Researcher: The target is an HTH arsR-type domain-containing protein from Actinomycetes: MSNQDACTPGSSPPPLLDADEAAALAAAFKAVGDPTRLRLLHLIAAHDGGEACVCDLTAAFDLAGPTISHHLRVLREAGLVTGDRRGTWIYYRVRPDALAALSRVLLMEGVPA

The starting antibody Fv is: VH: QVQLQESGPGLVKPSETLSLTCTVSGYSITSGGSWNWIRQPFGKGLEWMGYIDYRGDTYFNPSLKNRVTISRDTSKNQFSLKLSSVTAADTAVYYCAREDWDIGLLYWGQGTTVTVSS VL: DIQMTQSPSSLSASVGDRVTITCRASQDISNYLNWYQQKPGKAPKLLIYYADSLHSGVPSRFSGSGSGTDYTFTISSLQPEDIATYFCQQYLMLPLTFGGGTKLEIK

The predicted pose of the binder on its target:
Amino acid sequence: MSNQDACTPGSSPPPLLDADEAAALAAAFKAVGDPTRLRLLHLIAAHDGGEACVCDLTAAFDLAGPTISHHLRVLREAGLVTGDRRGTWIYYRVRPDALAALSRVLLMEGVPA
Amino acid sequence: QVQLQESGPGLVKPSETLSLTCTVSGYSITSGGSWNWIRQPFGKGLEWMGYIDYRGDTYFNPSLKNRVTISRDTSKNQFSLKLSSVTAADTAVYYCAREDWDIGLLYWGQGTTVTVSS
Amino acid sequence: DIQMTQSPSSLSASVGDRVTITCRASQDISNYLNWYQQKPGKAPKLLIYYADSLHSGVPSRFSGSGSGTDYTFTISSLQPEDIATYFCQQYLMLPLTFGGGTKLEIK
């Protein structure tokens, strides 16, 4: 009747998370593990239509422009944001598939067996 | 690999329309990016003329807006430049190029020289 | 329009020299700046994007730095194959604009 199988000799361990998938997820977590980048990601997602122009993002923070553009590059390289040129300006958008992957790992429901 | 190739007449008479086509291979012009025309007159620097993006929207350099038309043929994976009412000042090497939003103008054609002369 | 002022317009240096080219934007471009190399008869080739990021396959002797309105391109040890014209270009906003170029020659 017990479901407990503590320390059974010879039992196979559960499969590990795929190494390439783990590396990509870890890079994304490192990218959001900064207060400014987390606030920046949230701000982009909160803009109307889920996207924000670079002009609005730099204006929202009391930081030098290179600091914000550096953070946007880190988020982009980690696959958390994408962008598009719309007329005069570059617009940034969060990648919902990337955010969903982080959520699934933290909830332990999306980890493959 | 994305490749761009310009084609069109190398000689155009004054007051006529310059017409060039860029043929794109290795990437669909409707999948992303902006598809640009840049020119380089002899003795001068590079001048951005305009683009058509993957949605089909066009944007032109204000200094050339009323003379420039950019269009595309998605079935041939091509985009084209028309520059009306040309003068000798329009003699240049013409490049087509793709802008990637995060990197800028990464993929360029080889360029084609257009001479405006009687 | 954002004007890009590049200096010097020409430069002569010896193999092994450190070469520095500067570019000034008429307003803050927030590191949305590229450096290109153009050899005679060829299209520009991207070397540096985002002010300081080395494009794949570009030798490490090339580098970029700067912020705001002032940007610098450096060749740490000039090689014979580096004879070319170099351009900066901003891509923060349209119209895309280029510096006037720097023609680099070997003594």

Where do they meet?

Modeller: The VH loops and VL CDR-L3 gather around the target's strands and turn from Thr82 to Tyr92. The other VL loops reach the helix bearing Ser69 and Arg73. Numbering is sequential along each chain; binder residues carry VH or VL, and unlabelled residues are the target's. All structures and binding effects here are computed, not measured.

Researcher: Taking the start as the reference, how do VH Glu99Asp, VL Tyr50Phe and VL Leu94Glu together affect affinity?

Modeller: Predicted affinity falls sharply, and no reliable pose emerges. In the reference, VH Glu99 forms a salt bridge with Arg85, VL Tyr50 hydrogen-bonds to the Ser69 backbone, and VL Leu94 lies against Arg85, Gly87 and Thr88. A shorter acid, a missing hydroxyl or a charge replacing hydrophobic packing could each be responsible.

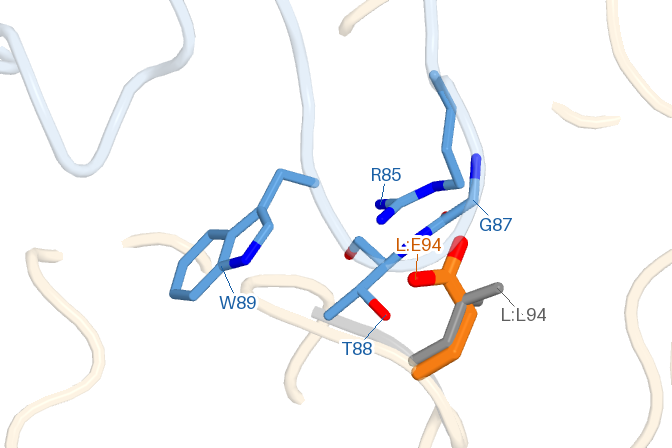
VL Leu94Glu laid onto the reference pose near Arg85, Gly87, Thr88 and Trp89, with the old side chain gray, the new orange and target residues blue. The close-ups each come from a single predicted structure, whose polar contacts are dashed; a bond that most other predictions lack is treated as absent in the text.

Researcher: Is binding stronger or weaker with VH Tyr59Phe?

Modeller: Neither; it is predicted to be about equal, so the reference stays. The hydrogen bond to the Gly87 backbone goes, but the ring still rests on Gly87. The hydroxyl seems dispensable.

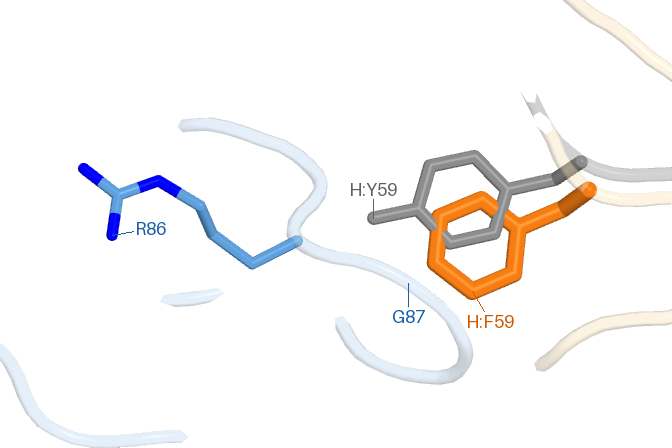
VH Tyr59Phe beside Arg86 and Gly87.

Researcher: Is VL Tyr32Val a gain-of-affinity change?

Modeller: No, it reduces predicted affinity. The tyrosine spans Val54, Ser69 and Ile90 and hydrogen-bonds to Tyr92, while valine reaches only Val54. VL Tyr50 picks up a bond to Tyr92, but VL Asp52 loses its salt bridge with Arg73. Valine is probably too small to connect these surfaces, and it is not kept.

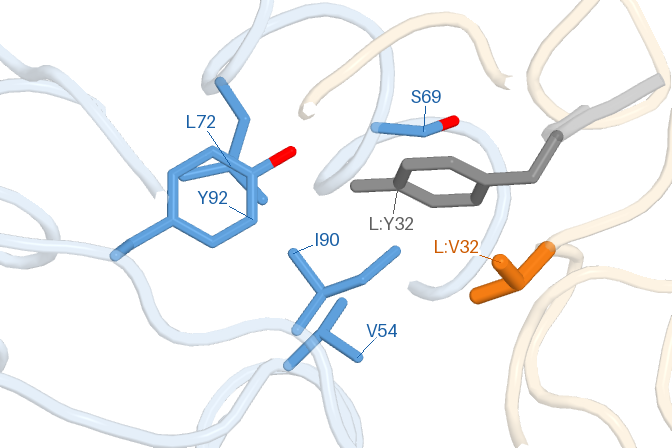
VL Tyr32Val among Val54, Ser69, Leu72, Ile90 and Tyr92.

Researcher: What does VH Tyr51Phe do to affinity?

Modeller: It has no discernible predicted effect, and the reference stands. The ring stays against Arg85, although its hydrogen bond to the Gly87 backbone disappears and VL Leu94 loses contact with Gly87. This hydroxyl, too, appears to contribute little.

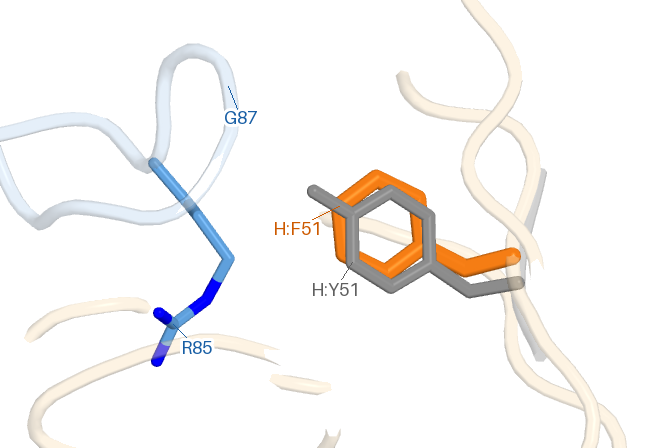
VH Tyr51Phe beside Arg85 and Gly87.

Researcher: Does VL Asn31Leu strengthen or weaken binding?

Modeller: Neither, by prediction, so it is not adopted. Asparagine only grazes Pro66 and Ser69, and leucine only grazes Ser69. The added hydrophobic bulk apparently finds little to cover.

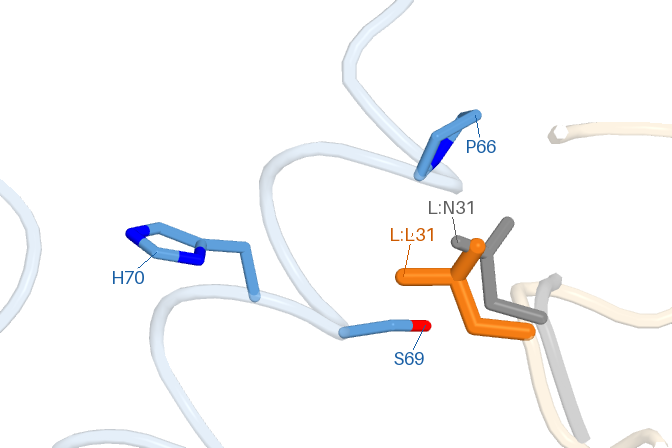
VL Asn31Leu near Pro66, Ser69 and His70.

Researcher: Do VH Tyr54Glu, VL Tyr32Ala and VL Ser53Asp together improve affinity?

Modeller: No, predicted affinity drops steeply, with no dependable pose. VH Tyr54 normally packs against and hydrogen-bonds to Asp84, which could repel a glutamate. Alanine removes the VL Tyr32 ring, and aspartate replaces the VL Ser53 hydroxyl that bonds to Arg73. The blame cannot be divided, and none is kept.

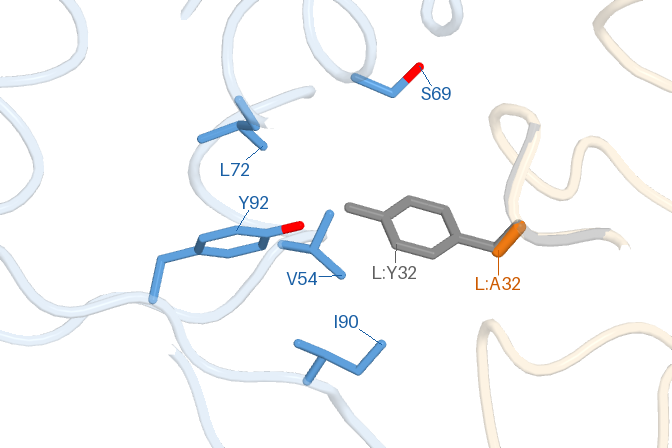
VL Tyr32Ala laid onto the reference pose among Val54, Ser69, Leu72, Ile90 and Tyr92.

Researcher: What is the effect of VL Tyr32Leu with VL Leu96Ile?

Modeller: Predicted affinity decreases greatly, and the pose is uncertain, so both are dropped. Leucine lacks the tyrosine's flat ring and cannot supply its hydrogen bond to Tyr92. VL Leu96 only brushes Arg85, which makes VL position 32 the likelier cause, though this pair cannot establish that.

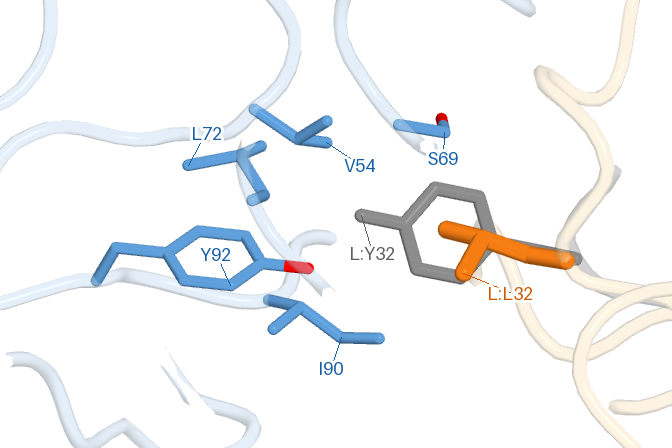
VL Tyr32Leu among Val54, Ser69, Leu72, Ile90 and Tyr92.

Researcher: Stronger or weaker for VH Glu99Lys?

Modeller: Much weaker in the prediction, with no settled pose. The glutamate pairs with Arg85, and lysine would replace that attraction with two positive charges side by side. This single change is enough to upset the model, so the acid stays.

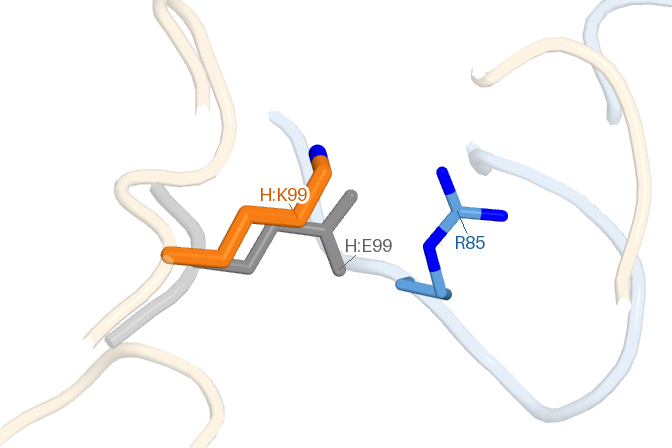
VH Glu99Lys laid onto the reference pose beside Arg85.

Researcher: Is VL Leu92Glu with VL Met93Gln a gain in affinity?

Modeller: No, it is a large predicted loss, without a trustworthy pose. VL Leu92 sits against Val54 and Trp89, and VL Met93 against Thr88 and Trp89. Polar replacements probably suit this largely hydrophobic patch poorly. The reference is unchanged.

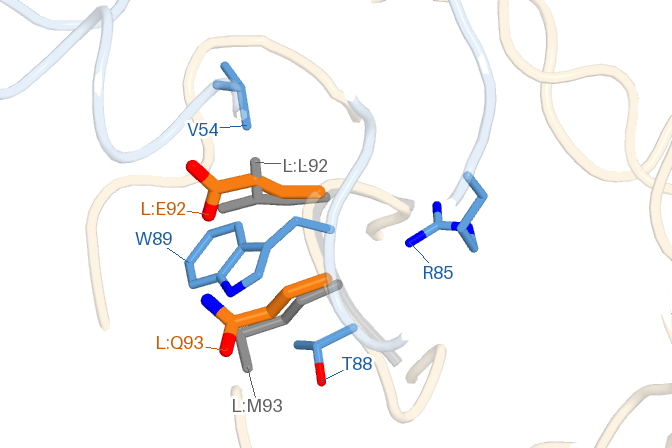
VL Leu92Glu and VL Met93Gln near Val54, Arg85, Thr88 and Trp89.

Researcher: How does affinity respond to VL Tyr32Arg plus VL Leu96Lys?

Modeller: It is predicted to fall sharply, again without a reliable pose. Arginine would put a charge where the tyrosine ring meets Val54 and Ile90, and lysine would add one near Arg85. Either could be costly, and neither is retained.

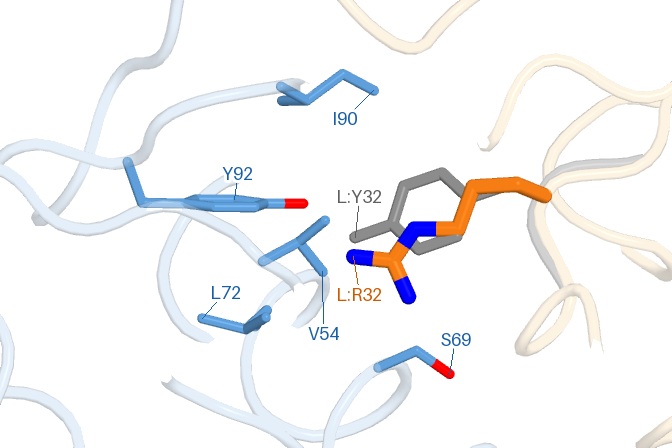
VL Tyr32Arg laid onto the reference pose among Val54, Ser69, Leu72, Ile90 and Tyr92.

Researcher: And VL Leu92Glu alone, stronger or weaker?

Modeller: Far weaker by prediction, with the pose unresolved, so leucine stays. Burying a carboxylate against Val54 and Trp89 would probably strip away its water without offering a charged partner. This change suffices to explain the earlier pair's loss, leaving the effect of VL Met93Gln unknown.

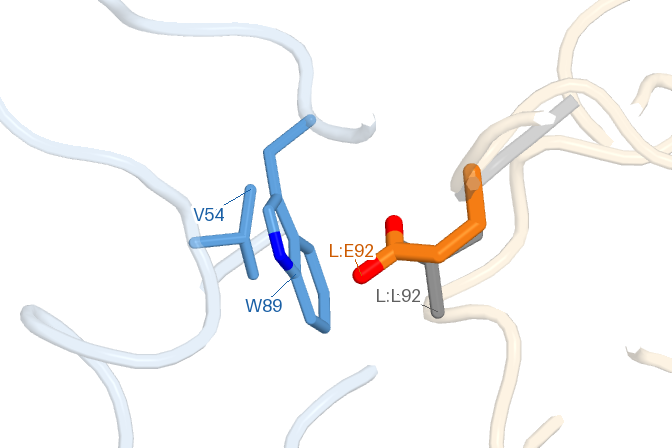
VL Leu92Glu beside Val54 and Trp89.

Researcher: Do VH Arg55Lys, VL Ser30Asn and VL Ser53Arg raise affinity?

Modeller: No, they reduce predicted affinity, and the reference holds. VH Lys55 loses the arginine's salt bridge with Asp84 and hydrogen bond to the Arg85 backbone, yet remains near positive Arg86. VL Asn30 keeps the serine's contacts with Gly65 and Ser69. VL Arg53 gains a salt bridge with Glu77, but trades a hydrogen bond to Arg73 for packing against its like charge. The lost bonds and repulsion may outweigh the gain.

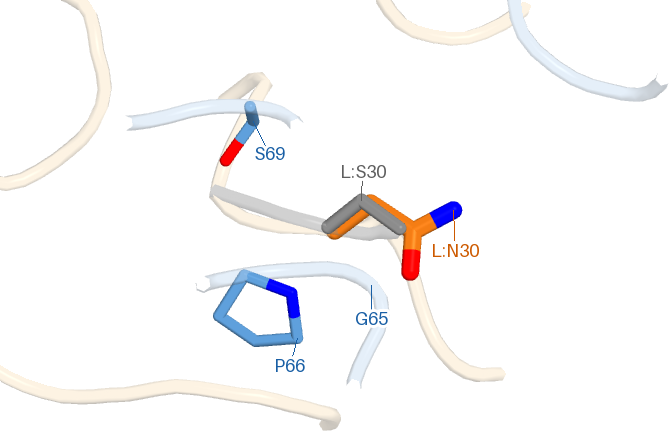
VL Ser30Asn near Gly65, Pro66 and Ser69.

Researcher: What happens to affinity with VL Tyr50Asn?

Modeller: Predicted affinity increases, and this design becomes the reference. Tyrosine lies against Ser69 and Arg73 and bonds to the Ser69 backbone. Asparagine still meets Arg73 and hydrogen-bonds to Ser69 itself. Elsewhere, VH Arg55 gains packing against Arg86 and loses its bond to the Arg85 backbone. A compact amide may fit this polar helix face better than a bulky ring.

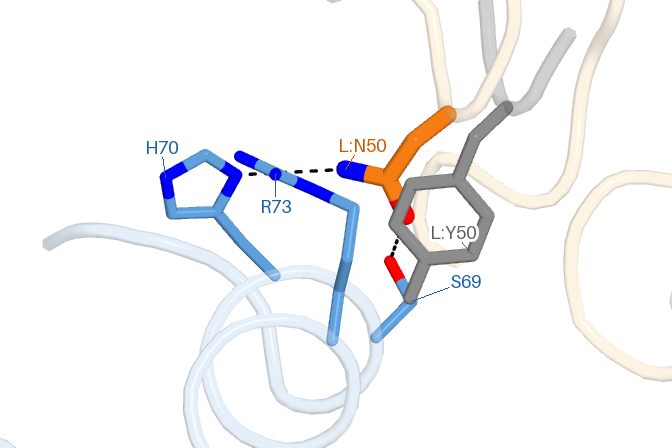
VL Tyr50Asn beside Ser69, His70 and Arg73.

Researcher: Does VL Ser30Tyr with VL Asn31Gly bind more strongly or more weakly?

Modeller: More strongly, the prediction says, and both join the reference. VL Tyr30 keeps the serine's backbone hydrogen bond to Ser69, adds one to Thr67 and packs against Thr58. VL Gly31 gives up the asparagine's packing on Thr67 but bonds to Ser69 through its backbone, while VL Asn50 settles against Ser69. Glycine may let the loop nestle closer as the ring covers new surface, but their contributions are not separated.

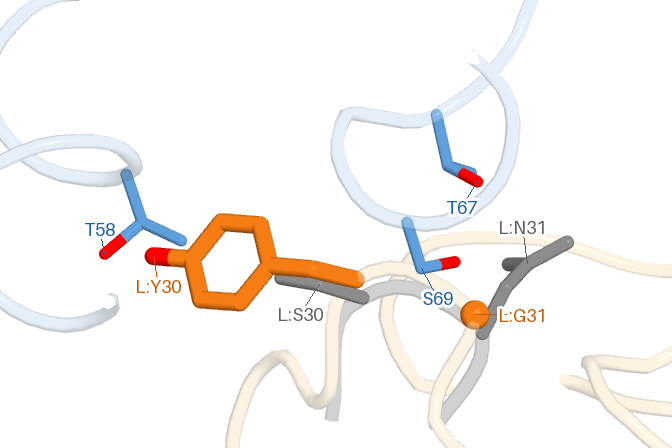
VL Ser30Tyr and VL Asn31Gly near Thr58, Thr67 and Ser69.

Researcher: Are VH Ile103Lys, VL Tyr49Val and VL Ser53Asp a gain in affinity?

Modeller: Yes, predicted affinity improves, and all three are kept. VH position 103 has no steady target contact before or after. VL Tyr49 skims Arg73 and Glu77, and valine skims only Arg73. VL Asp53 exchanges the serine's hydrogen bond for packing against Arg73, and VL Asn50 loses its packing on Ser69. The acid may suit positive Arg73, but it also sits near negative Glu77, so the contacts do not clearly explain the gain.

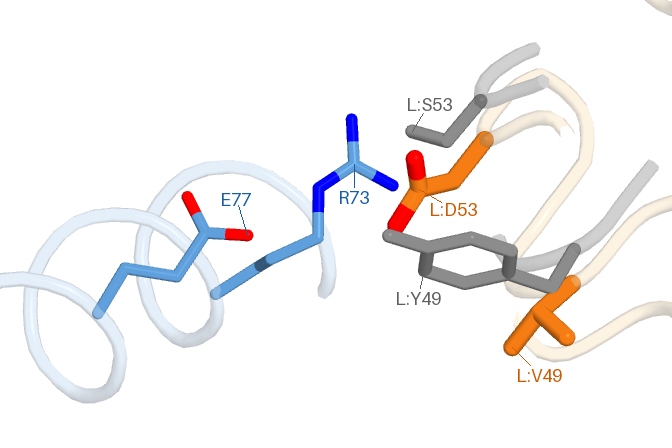
VL Ser53Asp and VL Tyr49Val beside Arg73 and Glu77.

Researcher: Which design is best overall?

Modeller: That last one, predicted to bind far better than the start, with a confidently modelled interface. It carries VH Ile103Lys and VL Ser30Tyr, Asn31Gly, Tyr49Val, Tyr50Asn and Ser53Asp: VH: QVQLQESGPGLVKPSETLSLTCTVSGYSITSGGSWNWIRQPFGKGLEWMGYIDYRGDTYFNPSLKNRVTISRDTSKNQFSLKLSSVTAADTAVYYCAREDWDKGLLYWGQGTTVTVSS VL: DIQMTQSPSSLSASVGDRVTITCRASQDIYGYLNWYQQKPGKAPKLLIVNADDLHSGVPSRFSGSGSGTDYTFTISSLQPEDIATYFCQQYLMLPLTFGGGTKLEIK

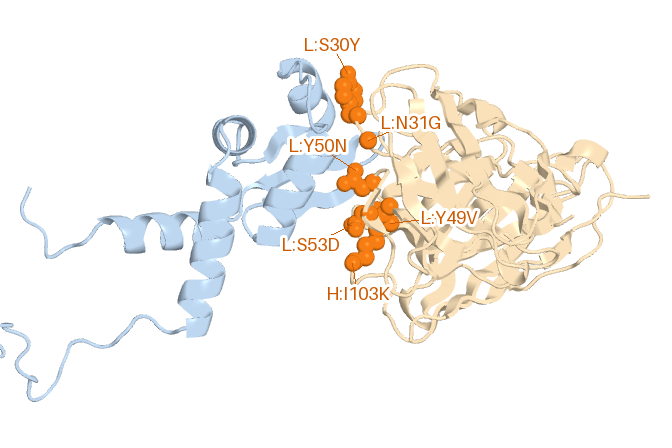
The final complex, with the target pale blue, the binder pale orange and side chains that differ from the start as orange spheres.

Researcher: What does this target want from a binder?

Modeller: The predictions favor an acid at VH 99 facing Arg85, hydrophobic leucine at VL 92 against Val54 and Trp89, and tyrosine at VL 32 reaching Ile90 and Tyr92. Along the Ser69 helix, they favor a small amide at VL 50 and tyrosine with glycine at VL 30 and 31. Aspartate at VL 53 is supported only in combination. At VH 51 and 59, either hydroxyl can go with the ring retained.

The modelled interface also rests on VH Trp101 across the strands, VH Asp102 at Arg76 and VL Asp52 at Arg73, all left unchanged. VH Tyr54 and VH Arg55 hold Asp84, and VL Met93 and VL Leu94 cover the turn, though none is changed alone.

The predictions argue against a positive charge at VH 99, an acid at VL 92 and shrinking VL Tyr32.